# A nanobody on the helix of a DUF3887 protein

The starting design was a nanobody of 118 residues, set against a DUF3887 domain-containing protein from Pseudoalteromonas. Every structure here was computed, and every verdict on binding was a prediction drawn from a modelled interface, not a measurement.

Target sequence, possibly one domain of the protein: MKQLSLNLAALGFLVTSSVAYADYTAELEIDRMQDTPFKECSDYTFRQVMNNFFTELTWDYLTSDWGRNYINIDGYVEEEGEKFDFLLQYEVKSDGTFEFNAMEFLGKAKDDSFIIMMLDKICYHSTSD

Starting nanobody: QVQLVESGGGLVQAGGSLRLSCVVSGSTFSTDSLGWYRQAPGKQRELVAAILISGSLYYVDSVKGRFTISKDNAKKTVYLQMNSLKPEDTADYFCNLLGGFGNQPPVWGQGTQVTVSS

The two are predicted to dock like this:
């Protein structure tokens, strides 16, 4: 009667989970991440920079088949009437820190130069005003 | 349309220095993330250095401490000062915006060749 399953996401090197466990742990970890300083501008939390830069945010916690934990942040950027879909994935490390793992733009995995530029842009949006 | 014109390349002995320039037209410049890339024969183009819109600087590990990126907003010019040059720095060097979304990205310029002889 109980089943724990998640659909696999077709993302480049994104990690997906086939099993979900109690939502309570996921909610606690997402909340903790949201209150963590954003590495690129540590005067601001993840909650602040993500809410300032993206619209329609969704936060999801997942565990890989090999026991590693991740948080997905889905959001949109609107420019000149167009919506641009972003997915950011962080690993939840065993020491409790969050490490950037991957980014997708319009469903396509992005390289380091795009990621570097975008993480800086996310930070700059919060600091420039 | 954004256009990019690189200059300042040439032949230099190992241990020498060069200063590359890139004039950017058709953009706001001061609010863009700007970078220098290089491409050696048979290799993919790689990001070497960047000035991000926050003012933060990025350098690939192989050039840290030797290369310095800077810009002049009035001249809409980005520079790459390359010191202590090594033969492995030999490549075509290109500047560009680090990309964007929504608008078509600018095309690459012709680049400027840097050759470091031993």
């Amino acid at each position: 009667m109980k089943q724990l399953s998640l659909n696999l996401a077709a993302l480049g090197f994104l990690v997906t989970s086939s099993v979900a466990y109690a939502d309570y742990t996921a909610e606690l970890e997402i909340d903790r991440m949201q209150d963590t300083p954003f590495k690129e501008c540590s005067d601001y939390t993840f909650r602040q920079v993500m809410n300032n830069f993206f619209t329609e945010l969704t936060w999801d916690y997942l565990t890989s088949d090999w026991g590693r934990n991740y948080i997905n942040i889905d959001g949109y950027v609107e420019e000149e009437g167009e919506k641009f879909d972003f997915l950011l994935q962080y690993e939840v490390k065993s020491d409790g820190t969050f490490e950037f793992n991957a980014m997708e733009f319009l469903g396509k995995a992005k390289d380091d130069s795009f990621i570097i530029m975008m993480l800086d842009k996310i930070c700059y949006h919060s600091t420039s005003d | 349309q954004v256009q990019l014109v690189e200059s300042g390349g040439g032949l230099v002995q190992a241990g020498g220095s060069l200063r590359l320039s890139c004039v950017v037209s058709g953009s706001t410049f001061s609010t863009d993330s700007l970078g220098w890339y290089r491409q050696a024969p048979g290799k993919q183009r790689e990001l070497v250095a960047a000035i991000l819109i926050s003012g933060s600087l990025y350098y690939v590990d192989s050039v840290k401490g030797r290369f310095t990126i800077s810009k002049d907003n009035a001249k809409k010019t980005v520079y790459l000062q390359m010191n202590s040059l090594k033969p492995e720095d030999t490549a075509d060097y290109f500047c560009n915006l680090l990309g964007g979304f929504g608008n078509q990205p600018p095309v690459w310029g012709q680049g400027t060749q840097v050759t470091v002889s031993s």

Residues are numbered sequentially along each chain, without an antibody numbering scheme.

The nanobody lay along a helix near the target's C-terminus. In CDR2, Leu52 rested against target Ile116 and Asp120, and Tyr58 also met Ile116. Nanobody Ile53 and Ser54 hydrogen-bonded to Asp120, with Ile53 leaning on target Tyr124. Framework Leu47 touched target Ser113. In CDR3, Leu98 covered target Met117, while Phe101 reached a largely hydrophobic patch of target Val77, Glu79, Phe84, Phe86, Phe105 and Met118.

## CDR2 and its surroundings

The first mutant, Ile53Arg/Leu98Ile, was predicted to impair binding. It could not be placed reliably on the target, so its contacts were unknown. Arginine would bring a positive charge near target Lys121, and isoleucine might fit Met117 differently, but their effects could not be separated.

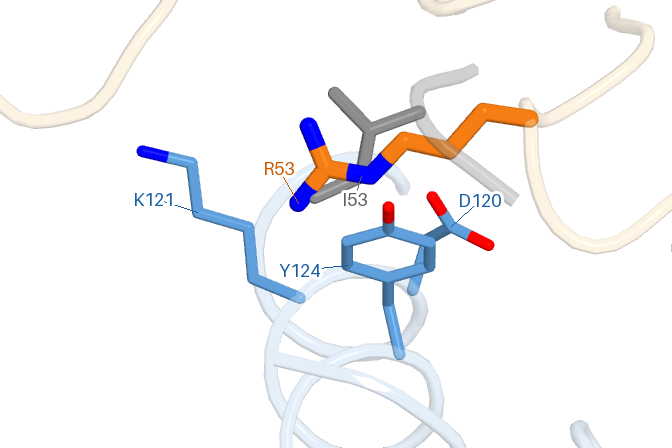
Ile53Arg beside target Asp120, Lys121 and Tyr124, with the old side chain in gray, the new one in orange and target residues in blue. The close-ups each come from a single predicted structure, whose polar contacts are dashed; only those that persist from model to model count as bonds in the text.

Ile53Tyr/Pro106Asp underperformed the starting design in silico, again with no dependable pose. Pro106 in CDR3 had made no lasting target contact. A bulky ring may have crowded target Tyr124, or losing the proline may have loosened the loop.

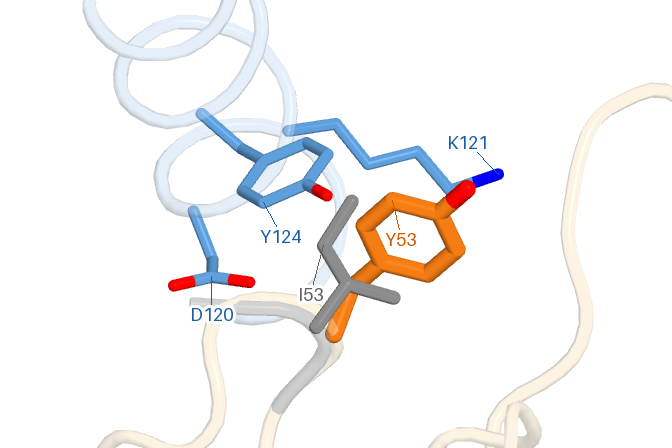
Ile53Tyr with target Asp120, Lys121 and Tyr124.

With Thr31Ser/Leu57Thr, predicted affinity fell. Neither residue, in CDR1 and CDR2 respectively, had consistently touched the target, yet the mutant's placement became uncertain. The contacts did not explain this result.

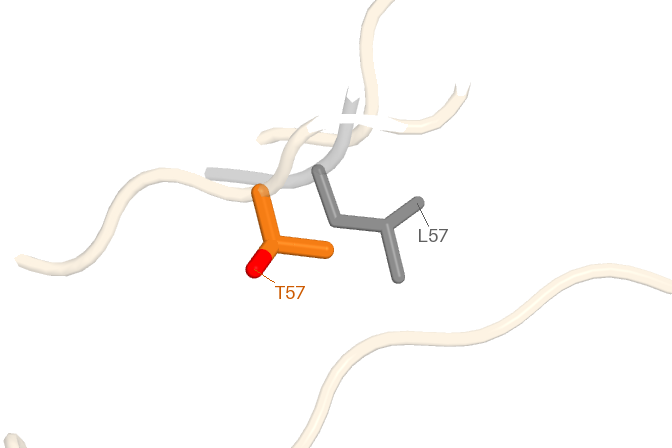
Leu57Thr, with no target residue close enough to be drawn.

Ile53Glu alone was computed to be favorable and became the running best. Glutamate kept the backbone hydrogen bond to target Asp120 and the contact with Tyr124. It added a salt bridge to target Lys121, and both packing and a hydrogen bond with His125. Nanobody Ser54 now met Tyr124 as well. The likely lesson was that this end of the helix offered polar partners that a hydrocarbon side chain could not use.

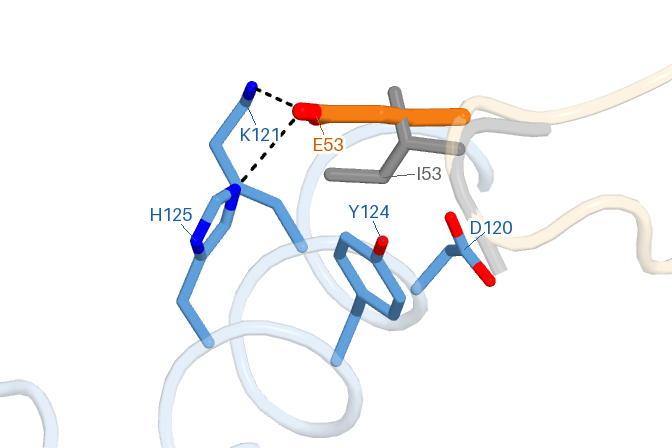
Ile53Glu among target Asp120, Lys121, Tyr124 and His125.

## The helix face and the aromatic patch

Leu98Ser/Gly100Trp, both in CDR3, made the modelled interaction weaker than that of the running best. Serine still reached target Met117, though with less hydrophobic surface to offer than leucine. Gly100 had grazed target Phe114 and Met117, and the far larger tryptophan only grazed Phe114. The pose shifted and nanobody Phe101 gained a contact with target Lys121, but the new ring apparently found no pocket.

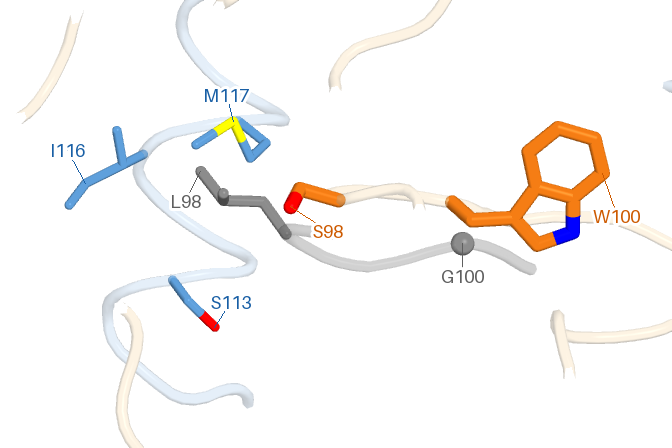
Leu98Ser/Gly100Trp near target Ser113, Ile116 and Met117.

Predicted affinity dropped sharply with Leu52Tyr, and no reliable complex emerged. Leucine had fitted against target Ile116 and Asp120, right beside the CDR2 hydrogen bonds. A longer, rigid ring probably could not occupy that space without pushing the loop off the helix.

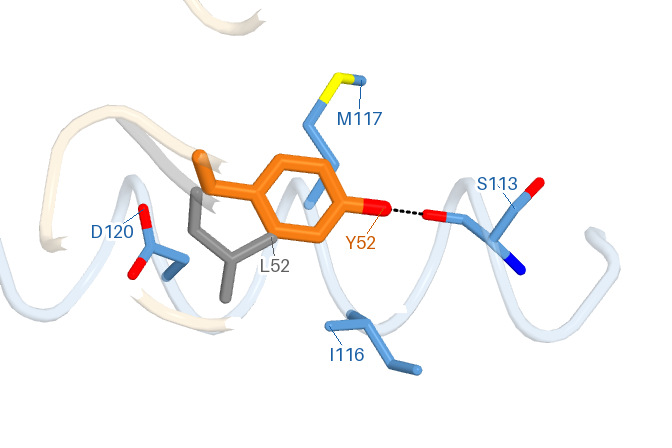
Leu52Tyr facing target Ser113, Ile116, Met117 and Asp120.

Ser54Leu/Gly100Asn/Phe101Met was also computed to be strongly unfavorable, leaving the pose unresolved. Leucine removed the hydroxyl that could hydrogen-bond to target Asp120, and asparagine replaced a flexible glycine. Methionine took away a ring that in the running best lay against target Phe86, Phe105, Phe114 and Met118. Any of these could have contributed.

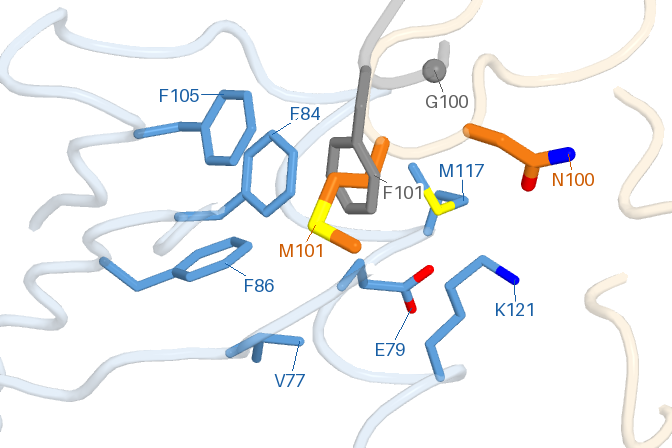
Phe101Met and Gly100Asn with target Val77, Glu79, Phe84, Phe86, Phe105, Met117 and Lys121.

Ser33Thr/Gly99Met/Gly100Ser underperformed by a wide margin in silico. Threonine in CDR1 brushed target Met117 just as serine had. Met99 gained contacts with target Phe105 and Phe114, while Ser100 lost the glycine's light touch on the helix. The contacts alone did not account for so large a drop; perhaps CDR3 needed the backbone freedom of its glycines.

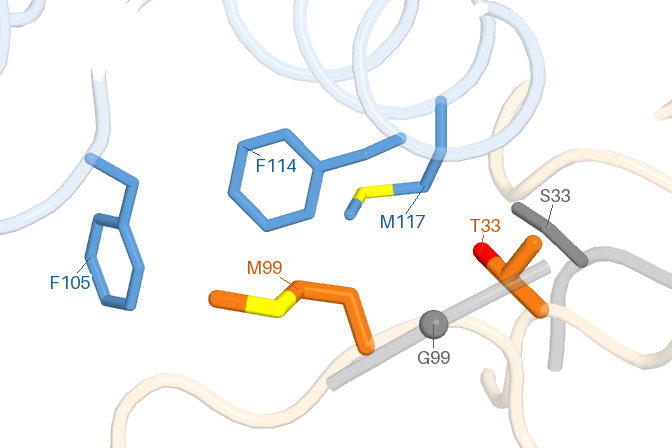
Gly99Met and Ser33Thr near target Phe105, Phe114 and Met117.

Ser56Lys/Tyr58Phe/Gly102Trp was predicted to improve binding, and all three mutations were carried into the new running best. In CDR2, Ser56 had only skimmed target Asp120, whereas lysine reached a target loop and hydrogen-bonded to the backbone of Glu40. Phe58 kept the contact with target Ile116 without tyrosine's hydroxyl.

In CDR3, Gly102 had held no stable contact, but tryptophan settled against target Val77, Phe84, Phe86 and Phe105. The pose shifted, and nanobody Phe101 left Phe86, Phe105 and Met118. One aromatic residue had in effect taken over the patch from its neighbour. A broad indole ring plausibly suited this cluster of phenylalanines, although no single mutation could be credited.

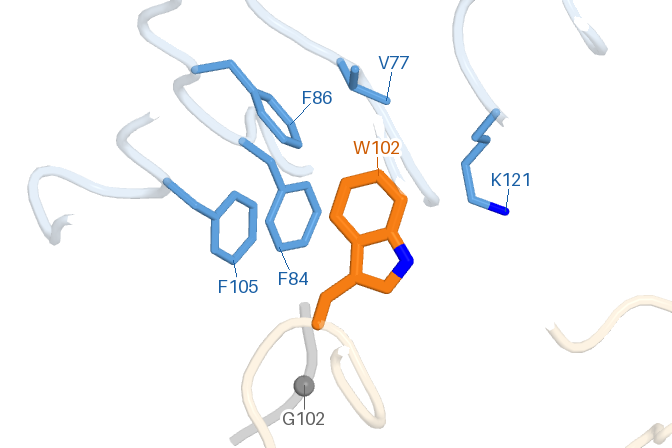
Gly102Trp with target Val77, Phe84, Phe86, Phe105 and Lys121, the old binder laid onto the new pose.

## The end of the helix and the tip of CDR3

The modelled interaction became much weaker with Glu53Pro, which could not be docked with confidence. Proline had no carboxylate for target Lys121 and His125. It also lacked a backbone NH and restricted the loop's shape, which may have disrupted the hydrogen bond to Asp120.

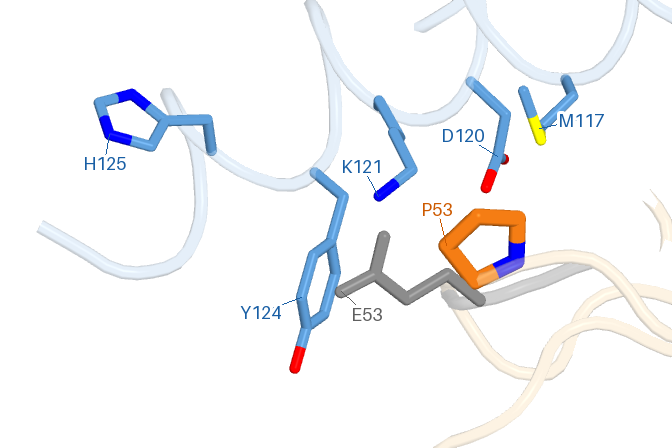
Glu53Pro beside target Met117, Asp120, Lys121, Tyr124 and His125.

Glu53His was likewise predicted to impair binding severely, and its placement was uncertain. Histidine retained an ordinary backbone and could form hydrogen bonds, but could not replace the salt bridge to target Lys121. Polarity alone therefore seemed insufficient, with negative charge and side-chain shape the likelier requirements.

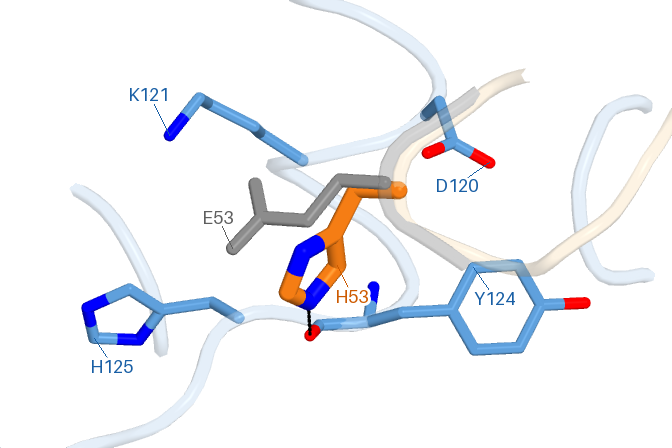
Glu53His with target Asp120, Lys121, Tyr124 and His125.

Predicted affinity rose with Phe101Asn/Gln104Glu, which became the running best. Neither CDR3 position held a steady target contact before or after. The difference appeared at nanobody Trp102, which left target Val77 and Phe84, gained Phe114 and Met117, and formed a backbone hydrogen bond to Lys110. Removing an idle ring or adding a charge may have let the loop settle closer to the helix.

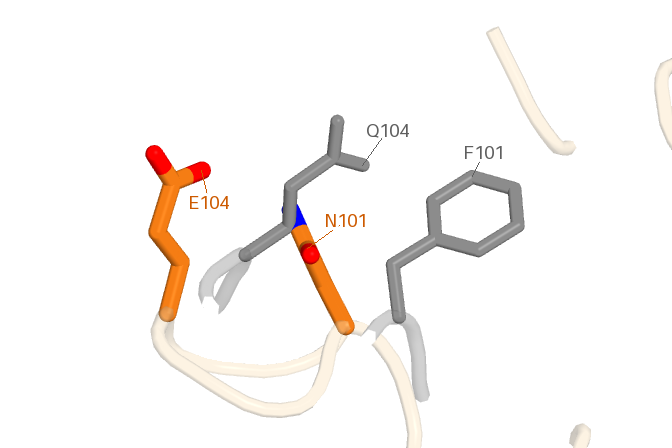
Phe101Asn/Gln104Glu, with no target residue near enough to be drawn.

Glu53Arg/Lys56His fell far behind the new running best in silico and yielded no trustworthy pose. Arginine reversed the charge facing target Lys121, and the shorter histidine may have been unable to reach the backbone of target Glu40. Two polar links from CDR2 were thus put at risk together.

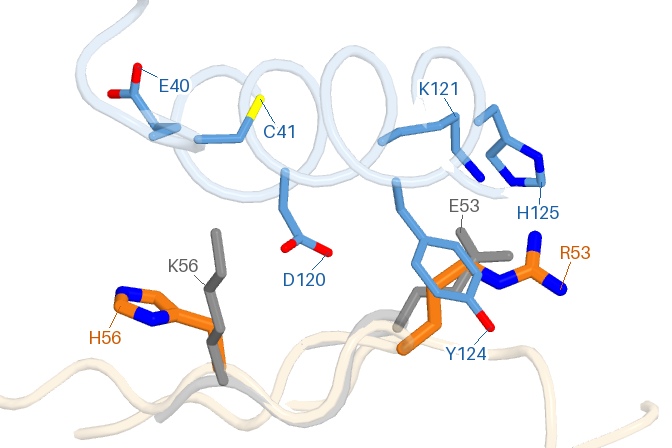
Glu53Arg/Lys56His laid onto the earlier design's pose, with target Glu40, Cys41, Asp120, Lys121, Tyr124 and His125.

For Glu53Val/Lys56Ser/Trp102Ser, predicted affinity fell steeply, and the binding mode was again undetermined. The mutant gave up both of those charged CDR2 side chains. It also lost the indole that had spanned target Phe105, Phe114, Met117, Met118 and Lys121, a surface serine could hardly cover. The individual costs remained unknown.

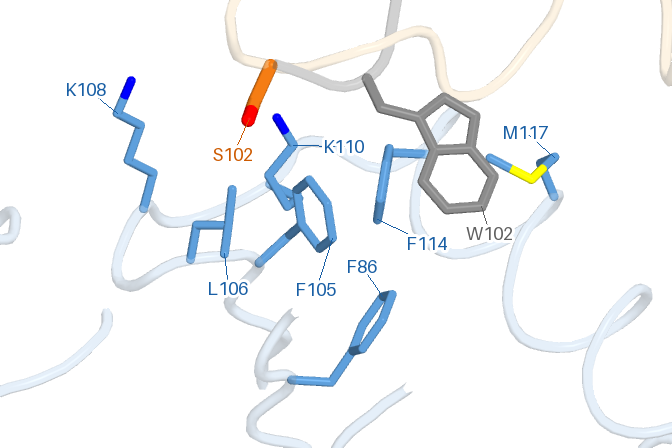
Trp102Ser laid onto the earlier design's pose, with target Phe86, Phe105, Leu106, Lys108, Lys110, Phe114 and Met117.

## Around target Ile116 and Met117

Phe58Met/Leu98Asn/Asn103Ser was computed to be highly unfavorable. Met58 still met target Ile116, but where Leu98 had covered Ser113, Ile116 and Met117, asparagine kept only Met117. Asn103 had lightly touched target Phe105, Leu106 and Lys108; in a shifted pose, serine hydrogen-bonded to Glu79 and lay against Phe84.

Nanobody Leu52, Asn101 and Trp102 picked up target Met117, Glu79 and Phe53, respectively. However, Trp102 lost Phe114, Met117 and its hydrogen bond to Lys110. The new contacts apparently did not make up for a looser hold on the helix.

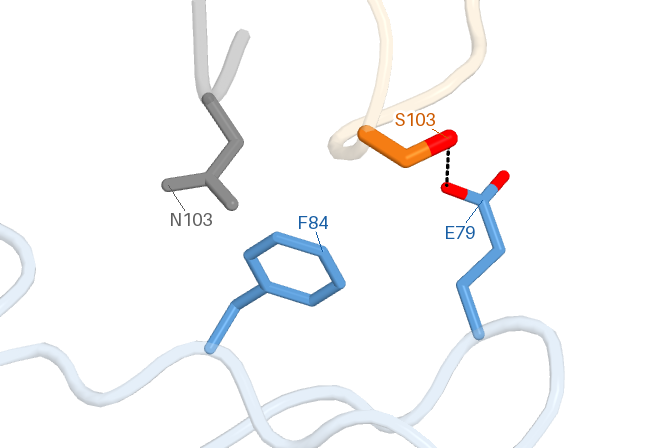
Asn103Ser with target Glu79 and Phe84, the old binder laid onto the new pose.

Ser33His/Phe58Leu/Gly99Ser left the modelled interaction much weaker, without a settled pose. Ser33 had rested on target Met117 and Gly99 had skimmed Ser113, Phe114 and Met117, so larger residues may have crowded the helix. Leucine also removed the ring lying against target Ile116.

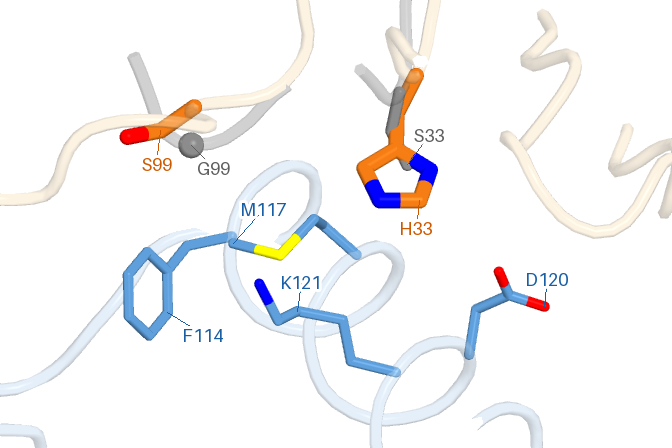
Gly99Ser and Ser33His near target Phe114, Met117, Asp120 and Lys121.

## What this surface wants

The best design overall carried Ile53Glu/Ser56Lys/Tyr58Phe/Phe101Asn/Gly102Trp/Gln104Glu. It far outperformed the starting design in silico, though its predicted interface was only moderately confident.

Final nanobody: QVQLVESGGGLVQAGGSLRLSCVVSGSTFSTDSLGWYRQAPGKQRELVAAILESGKLFYVDSVKGRFTISKDNAKKTVYLQMNSLKPEDTADYFCNLLGGNWNEPPVWGQGTQVTVSS

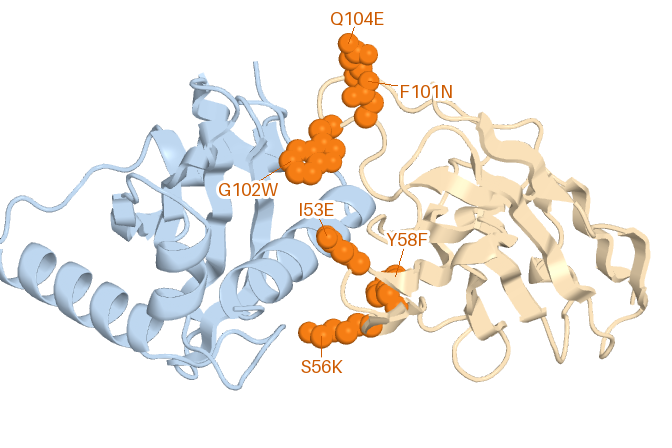
The final complex, with the target in pale blue, the nanobody in pale orange and side chains that differ from the start as orange spheres.

The predictions favored a binder that covered the helix with hydrophobic side chains and met its far end with polar ones. The clearest preference was for glutamate at nanobody position 53, facing target Lys121 and His125, with Ser54 hydrogen-bonding to Asp120. Leu52, Phe58 and Leu98 enclosed target Ile116, while framework Tyr37 hydrogen-bonded to Ser113.

The predictions also favored designs with a large aromatic residue at nanobody position 102, against target Phe105, Phe114, Met117 and Met118, and with Lys56 reaching the backbone of target Glu40. Both were tested only alongside other mutations. Once Trp102 was present, position 101 no longer needed a ring.

Predicted binding suffered most clearly from tyrosine at nanobody position 52, and from proline or histidine at 53. Mutants with arginine at 53, a polar residue at 98, or larger side chains in place of Ser33, Gly99 or Gly100 were also disfavored, although each carried more than one mutation.